Student: Which surface of the target does this antibody Fv cover?

Tutor: It covers a patch of strands and loops on a DUF2190 domain-containing protein, where glycines, alanines, valines and threonines lie among several aspartates.

Student: The target sequence is: MGPTTGCLEKSVKCTAAIATAFLIAKFGADDDTLSQATAATEPLIGIFQHTTSAAGEEIRVALDGISKVKLGGTVTRGDRLTSDANGKAVAIGAVAGTNYNSIGTALASGVADDIIPVHLCPSRPQG

The starting binder is: VH: QVQLVQSGAEVKKPGASVKVSCKASGYTFTKHAIHWVRQAPGQRLEWMGWISPLNGNTKYSQKFQGRVTITRDTSASTAYMELSSLRSEDTAVYYCAGGGRKDRSDYALDYWGQGTLVTVSS VL: DIQMTQSPSTLSASVGDRVTITCRASQSINIALAWYQQKPGKAPKLLIYDASSLQSGVPSRFSGSGSGTEFTLTISSLQPDDFATYYCQQSSDAPYTFGQGTKVEIK

Here is the predicted structure of the unmutated complex.
Amino acid sequence: MGPTTGCLEKSVKCTAAIATAFLIAKFGADDDTLSQATAATEPLIGIFQHTTSAAGEEIRVALDGISKVKLGGTVTRGDRLTSDANGKAVAIGAVAGTNYNSIGTALASGVADDIIPVHLCPSRPQG
Amino acid sequence: QVQLVQSGAEVKKPGASVKVSCKASGYTFTKHAIHWVRQAPGQRLEWMGWISPLNGNTKYSQKFQGRVTITRDTSASTAYMELSSLRSEDTAVYYCAGGGRKDRSDYALDYWGQGTLVTVSS
Amino acid sequence: DIQMTQSPSTLSASVGDRVTITCRASQSINIALAWYQQKPGKAPKLLIYDASSLQSGVPSRFSGSGSGTEFTLTISSLQPDDFATYYCQQSSDAPYTFGQGTKVEIK
């Protein structure tokens, strides 16, 4: 039941309910847990594939390949993406003195709350 | 020097429509959503909707769905909000607002227009 | 819709006082919360975004904290310029609702 060929997914425990599908994941405080990302500076690792209703539930996370992601702002195809406060994807700005972790590259344009394909390529743009 | 400059105050009768403009300058118009927020006298701020100037996509508060239309003219760097079937309770100051930094989401509103008073009276 | 409830509705304080305003969401919004200051006849001014991040040009006496459903705006030493109405706004889900406001008045 996985996505396209070449996508790596893993089941992990969430640290809190994940209310919306396709939010960006970061490492949780405990081993084997992931949390919804809340900032561009966090260690972004993948994209949650569905929802959960309580902490400790299993959730599938896409770690590479092409996944859908929910947007938090206006994105143009080809933009490098990072997380906003809601775990939604936003374009990385090249503002001096600011470090952002990237989750990957937008494969389509969209606006806040749209779901678009992203090529997962986690990296720190300044490094 | 991001600026959002709105059209002037309007007086309308119940049942009419009003169209308020919001001209943006000091940034690339297509990069950030324009929000519309209103405030009736003595009341809280009320989010009405937004538009992405890039593709014209909109999202509206359910309260205004069917009565509000948000549009843009990219060549004029201008967004518009039209509210139809006006009622006395639509008397309010109407603001356009947006974020100016690419590295933040479109939700935090750093720049606001000066506001447009729309008065609906019989 | 996510309801945002501020307390208190009105607060009387003197210059130099520490002022605390709270904002409660009807469901978790993580840190998707902004604080605005509004003076009569003026557009709101962004103070804090993402619950605790200080907007450029805002004095450091303003700070924000909280996550989930409970949030606080603190003014560490109230100044004459700080008498205004303060609003929180959530940005987790549309409609992006505001609290009812807290008016900070001179005692």

Tutor: Nothing here comes from an assay; a model predicts every structure and every effect on binding. Numbering is sequential along each chain, not by an antibody scheme. I call binder residues heavy or light; all others are the target's.

Student: The starting design is our template. Heavy Ser105 grazes target Gly72, Asp84 and Val90, and light Asn30 grazes Gln36 and Ala85. Does heavy Ser105→Gln + light Asn30→Asp make a weaker binder?

Tutor: Yes, weaker by prediction, so the template stays. The variant has no reliable pose to explain why, and neither substitution can be singled out.

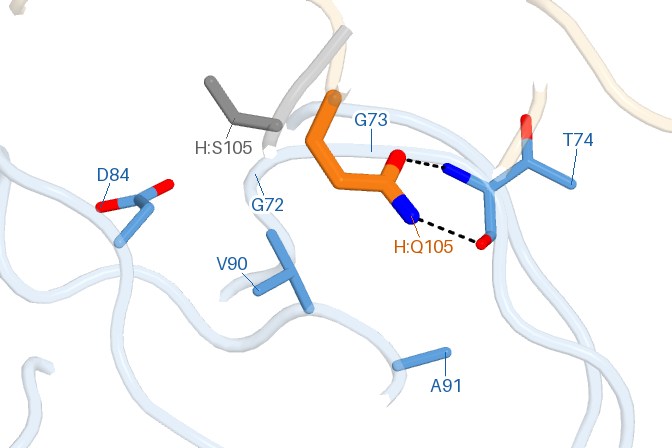
Heavy Ser105→Gln, with the old side chain gray, the new one orange, and target residues including Gly72, Asp84 and Val90 blue. Dashes in these pictures mark polar contacts in a single prediction; the text follows the consensus of the predictions, so the two can differ.

Student: Heavy Ala33, in CDR-H1, just reaches target Thr74. Does binding get worse or better with heavy Ala33→Leu?

Tutor: Far better, the model predicts, and this becomes the template. The leucine rests against Ala112, probably filling space that alanine leaves empty. Heavy Lys31 and heavy His32 gain contact with Thr74, while heavy Trp50 shifts from Ala112 to Asp113. Heavy Ser52 loosens from Val111, and light Tyr96 loses its hydrogen bond to Asp113.

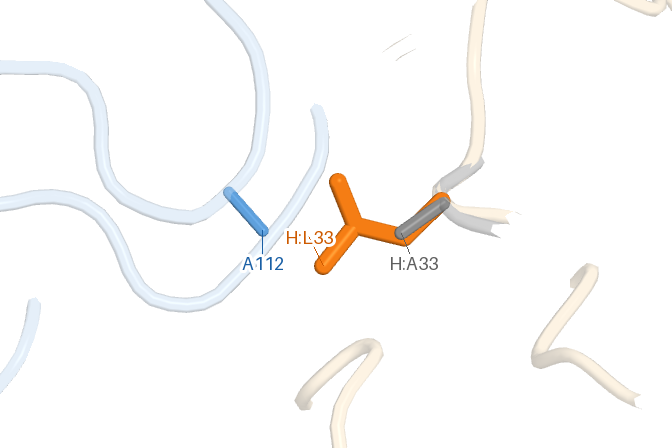
Heavy Ala33→Leu beside target Ala112, with the old binder laid onto the new pose.

Student: That leucine meets Ala112, and heavy Arg104 brushes Gly72, Gly73 and Val90. Is binding lower or higher after heavy Leu33→Ile + heavy Arg104→Ile?

Tutor: Predicted binding is much lower, so neither is kept. Heavy Ile33 still meets Ala112, but heavy Ile104 has no lasting contact. Heavy Lys102 leaves Ala91, and heavy Ser105 trades packing against Asp84 for a hydrogen bond to the Gly72 backbone. This round cannot apportion the loss.

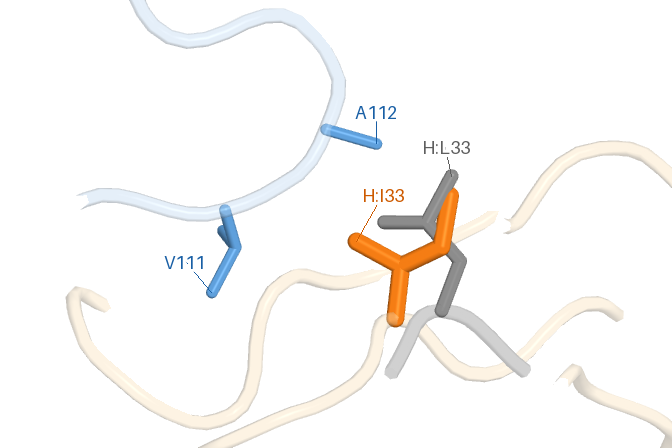
Heavy Leu33→Ile beside target Val111 and Ala112.

Student: Heavy Ser52 skims Val111. Heavy Tyr107, in CDR-H3, lies against Gly72 and Ala112 and hydrogen-bonds to Lys88 and Asp113. Rate heavy Ser52→Thr + heavy Tyr107→Arg: helps, hurts, or neutral?

Tutor: It hurts badly in the prediction, and the template stands. No dependable pose emerges. Arginine may be unwelcome beside positive Lys88, although the threonine could also contribute.

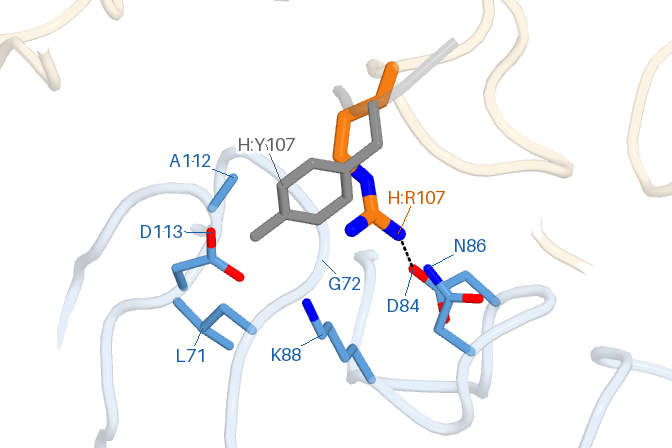
Heavy Tyr107→Arg among target Gly72, Lys88, Ala112 and Asp113.

Student: Light Ile31, in CDR-L1, sits against target Thr38 and Ala85. Following light Ile31→Val, how does the binder compare with the template?

Tutor: It is expected to bind comparably, so isoleucine stays. The shorter valine keeps Ala85 but loses Thr38, suggesting that contact is worth little.

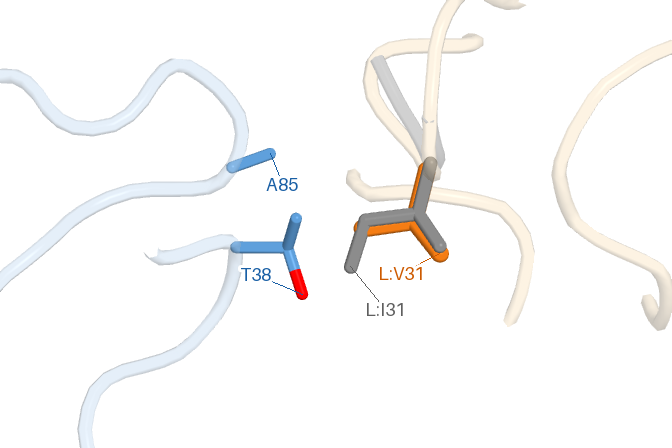
Light Ile31→Val beside target Thr38 and Ala85.

Student: How does heavy Tyr107→Thr alter the interaction, given the tyrosine's contacts with Gly72, Lys88, Ala112 and Asp113?

Tutor: The computed interaction is greatly diminished, and we keep tyrosine. The model cannot place this variant with confidence. Threonine also has a hydroxyl, but is probably too short to reach the polar partners or replace the ring's packing.

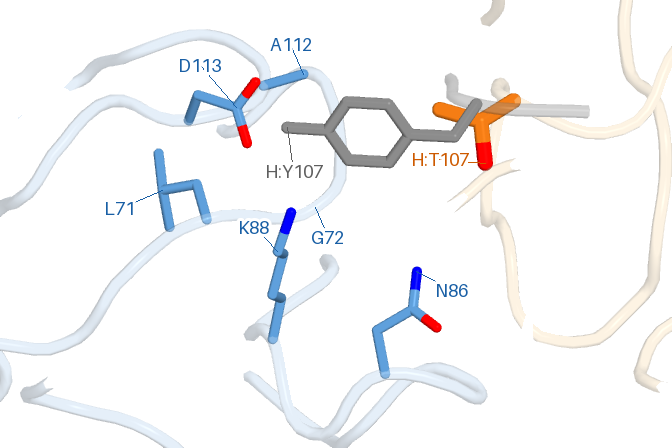
Heavy Tyr107→Thr among target Gly72, Lys88, Ala112 and Asp113.

Student: Take that same tyrosine, along with light Ile31 on Thr38 and Ala85. Might heavy Tyr107→Phe + light Ile31→Phe weaken the binder?

Tutor: Yes, it is predicted to be far weaker, and both are dropped. The pose is uncertain. Phenylalanine lacks tyrosine's hydrogen-bonding hydroxyl, and a ring at light 31 might crowd the target; either could be responsible.

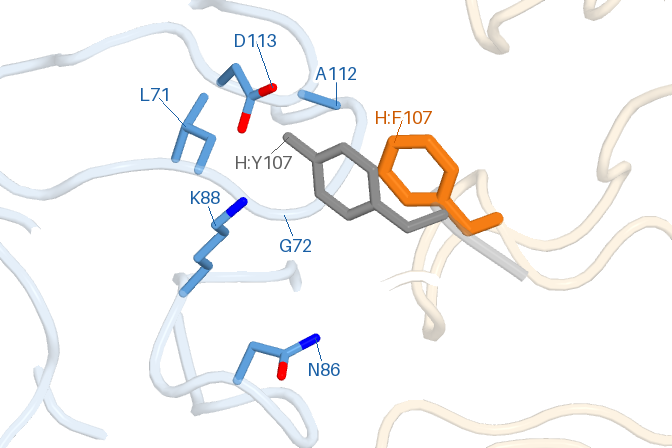
Heavy Tyr107→Phe among target Gly72, Lys88, Ala112 and Asp113.

Student: Heavy Leu33 and heavy Tyr107 both press on Ala112. Is binding worse or better with heavy Leu33→Thr + heavy Tyr107→Gln?

Tutor: Far worse, by the model's estimate, so the template holds. There is no trustworthy pose, but two smaller, polar side chains plausibly strip the nonpolar cover from Ala112.

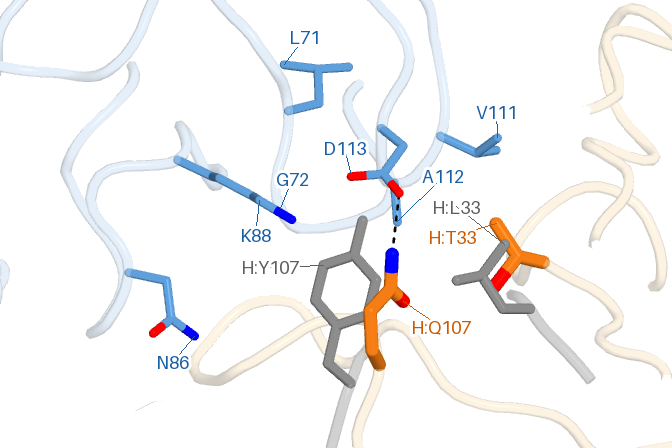
Heavy Leu33→Thr + heavy Tyr107→Gln near target Gly72, Lys88, Val111, Ala112 and Asp113.

Student: Heavy Lys102, in CDR-H3, forms a salt bridge with Asp79 and touches Ala91. Is binding lower or higher after heavy Lys102→Arg?

Tutor: Neither; predicted binding is essentially the same, and the template is unchanged. Arginine keeps the bridge, contacts Thr74 and hydrogen-bonds to Thr76. However, the Ala91 contact goes, heavy Tyr107 loses its bond to the Asp113 backbone, and light Ile31 leaves Thr38. Gains and losses may cancel.

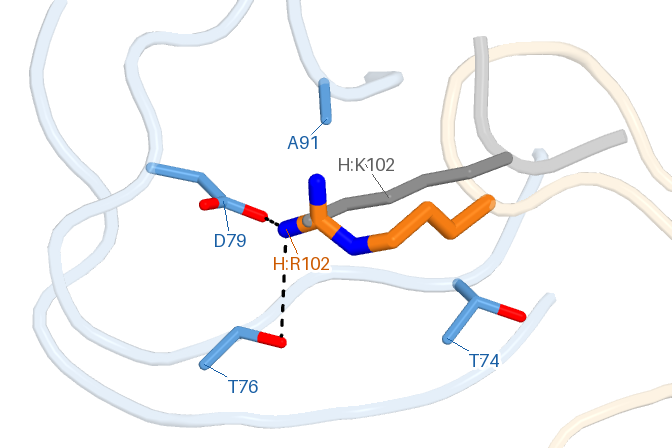
Heavy Lys102→Arg among target Thr74, Thr76, Asp79 and Ala91.

Student: Heavy Ser52, in CDR-H2, only skims Val111. Does heavy Ser52→Trp help, hurt, or do neither?

Tutor: It hurts greatly in the model, so serine stays. No convincing pose is found. Tryptophan is probably too bulky here: a faint contact need not mean spare room.

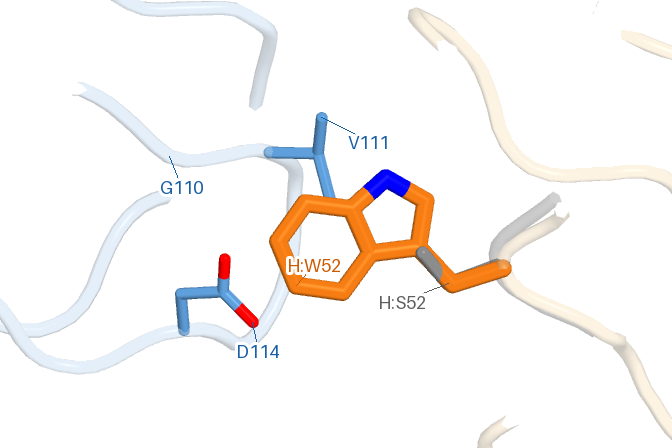
Heavy Ser52→Trp near target Gly110, Val111 and Asp114, with the variant laid onto the template's pose.

Student: Heavy Lys31 leans on Thr74 and hydrogen-bonds to it through the main chain, while heavy Asn57 has no stable target contact. How does heavy Lys31→Asn + heavy Asn57→Lys compare with the template?

Tutor: It is predicted to bind better, and becomes the template. Heavy Asn31 keeps only the main-chain bond. Heavy Lys57 lies along Val111, hydrogen-bonds to the Ala112 backbone and forms a salt bridge with Asp114. Lysine's hydrocarbon stem and positive tip suit this partly greasy, partly acidic stretch, though the pairing prevents assigning credit.

Nearby, heavy Ser52 and heavy Asn55 close onto Val111, and heavy Lys59 pairs with Asp113. Heavy His32 releases Thr74, heavy Asp106 releases Ala112, and heavy Tyr107 loses its bond to the Asp113 backbone.

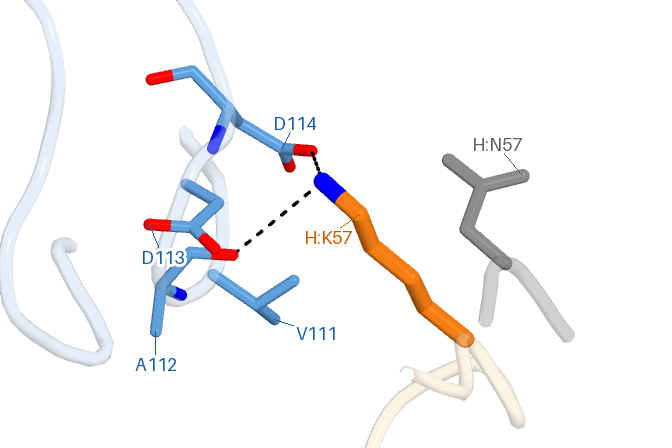
Heavy Asn57→Lys beside target Val111, Ala112, Asp113 and Asp114.

Student: Heavy Leu54 rests on Val111, and the backbone of light Ser91 hydrogen-bonds to Asn86. How does heavy Leu54→Val + light Ser91→Asp alter the interaction?

Tutor: The modelled interaction is diminished, so neither carries forward. Light Asp91 keeps the backbone bond, but heavy Val54 hardly reaches Val111, and heavy residues 52, 55 and 57 stop packing there. Heavy Lys57 gains a bridge to Asp113 but approaches the like charge of Lys70. Uncovering Val111 may explain the loss, whichever substitution drives it.

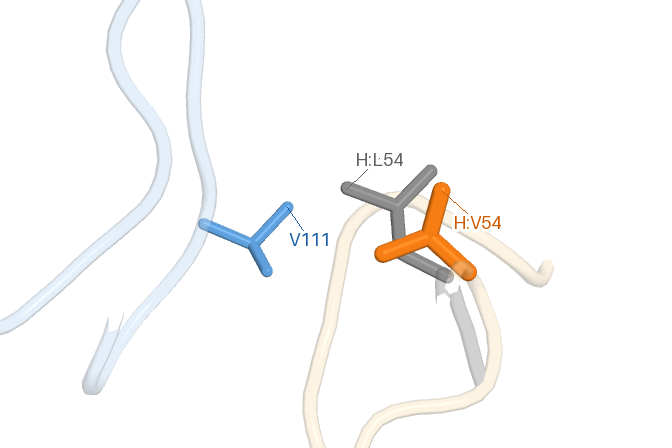
Heavy Leu54→Val beside target Val111, with the old binder laid onto the new pose.

Student: Heavy Ser105 sits against Asp84, and light Ile31 against Thr38 and Ala85. Is binding lower or higher after heavy Ser105→Arg + light Ile31→Thr?

Tutor: Much lower, as computed, and the template stays. The pose is unresolved. Arginine may not fit despite the nearby acid, which would agree with the glutamine round, but both rounds include a second substitution.

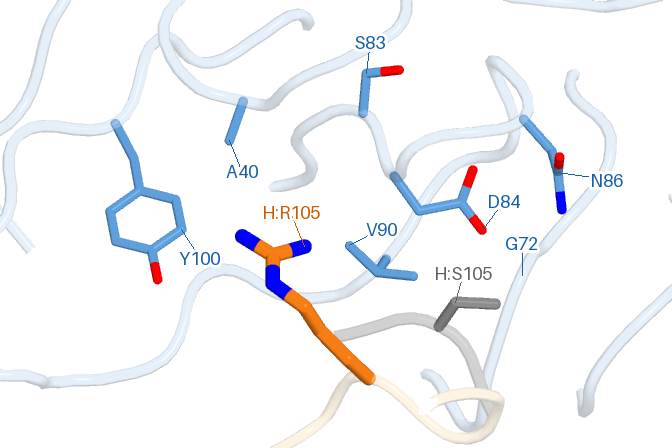
Heavy Ser105→Arg near target Gly72, Asp84, Asn86 and Val90.

Student: Heavy Arg104 now only brushes Val90. How would you rate heavy Arg104→Val: helpful, harmful, or neutral?

Tutor: Very harmful in the prediction, so arginine remains. Valine makes no persistent contact, heavy Tyr107 stops packing against Lys88, and heavy Asp106 gains a bond to the Thr74 backbone. These changes hardly explain so large a loss. Arginine might shape CDR-H3 or complement the target's acidity, which could also account for the earlier isoleucine pair.

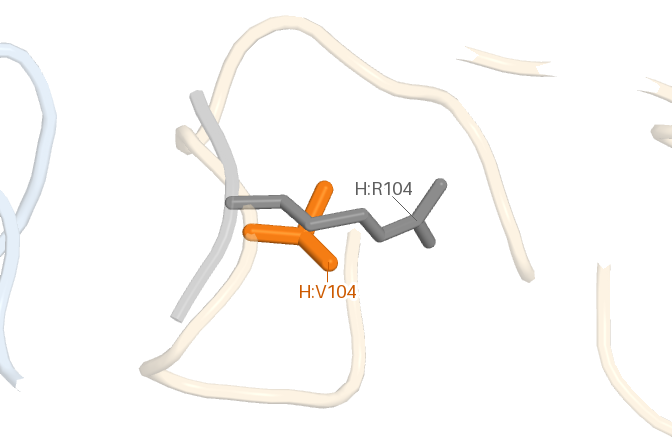
Heavy Arg104→Val, with no target residue close enough to draw.

Student: Heavy Lys57 engages Val111, Ala112 and Asp114, while light Ala32 grazes Ala85 and Asn86. Is binding lower or higher with heavy Lys57→Leu + light Ala32→Val?

Tutor: Far lower, the model predicts, and both are discarded. No pose is reliable. Leucine cannot supply lysine's salt bridge or side-chain hydrogen bond, and valine might crowd its neighbours; their effects cannot be separated.

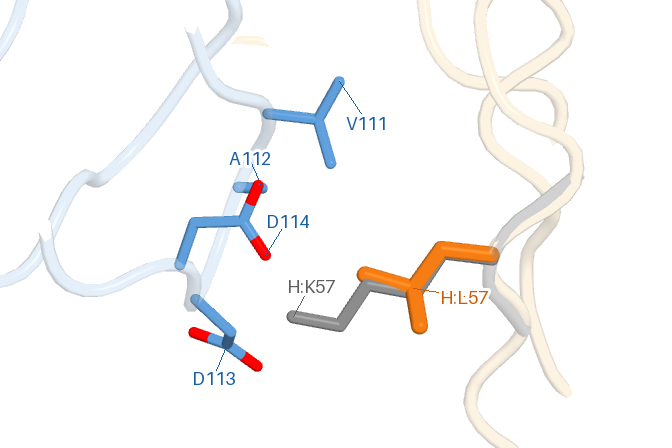
Heavy Lys57→Leu near target Val111, Ala112, Asp113 and Asp114, with the variant laid onto the template's pose.

Student: Heavy Lys102 bridges to Asp79, and light Ser91, in CDR-L3, has its backbone bond to Asn86. Does heavy Lys102→Arg + light Ser91→Tyr help, hurt, or do neither?

Tutor: It is predicted to help, and becomes the template. Both interactions persist, and light Asp50 settles against Ala85. Arginine alone is neutral on an earlier template, which hints at the tyrosine or the combination, but the contacts offer little explanation.

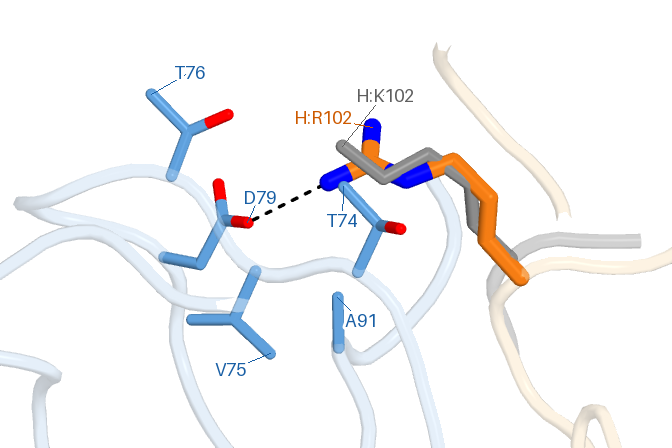
Heavy Lys102→Arg among target Thr74, Thr76, Asp79 and Ala91.

Student: Light Ile31 still touches Thr38 and Ala85. How does light Ile31→Val compare with this template?

Tutor: Expected binding is comparable, so isoleucine stays. Valine keeps both contacts here, and either branched side chain seems adequate.

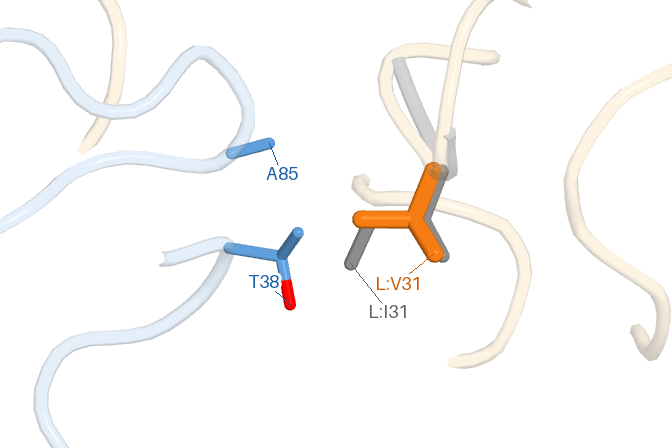
Light Ile31→Val next to target Thr38 and Ala85.

Student: Which design comes out best overall?

Tutor: The one carrying heavy Lys31→Asn + heavy Ala33→Leu + heavy Asn57→Lys + heavy Lys102→Arg + light Ser91→Tyr. It is predicted to bind far better than the start, with a confidently modelled interface.

Its sequence is: VH: QVQLVQSGAEVKKPGASVKVSCKASGYTFTNHLIHWVRQAPGQRLEWMGWISPLNGKTKYSQKFQGRVTITRDTSASTAYMELSSLRSEDTAVYYCAGGGRRDRSDYALDYWGQGTLVTVSS VL: DIQMTQSPSTLSASVGDRVTITCRASQSINIALAWYQQKPGKAPKLLIYDASSLQSGVPSRFSGSGSGTEFTLTISSLQPDDFATYYCQQYSDAPYTFGQGTKVEIK

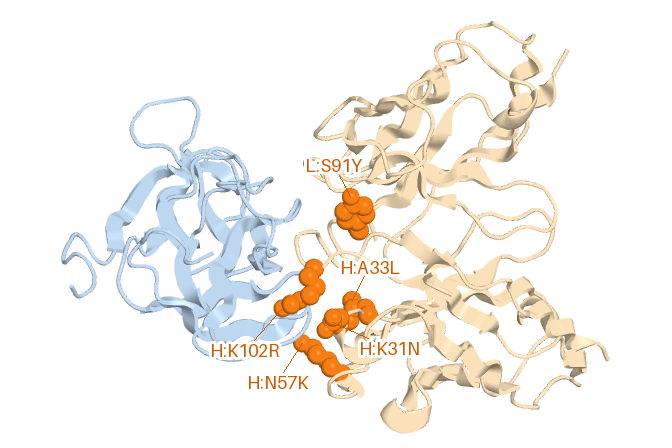
The whole final complex, with the target pale blue, the binder pale orange, and side chains that differ from the start as orange spheres.

Student: So what does this target want from a binder?

Tutor: The predictions favor nonpolar cover over target Val111 and Ala112, from heavy Leu33, heavy Trp50 and heavy Leu54. They favor tyrosine at heavy 107, combining ring packing with hydrogen bonds to Lys88 and Asp113. Around these, positive side chains at heavy 57, 59 and 102 meet Asp114, Asp113 and Asp79 respectively, with lysine or arginine serving at heavy 102. Light 31 accepts isoleucine or valine, and light 91 holds Asn86 through its backbone, with tyrosine in the best design.

They argue against replacing heavy Tyr107, against bulk at heavy 52 and, less certainly, against enlarging heavy Ser105. They also disfavor a branched hydrophobic residue in place of heavy Arg104, however little that arginine appears to touch.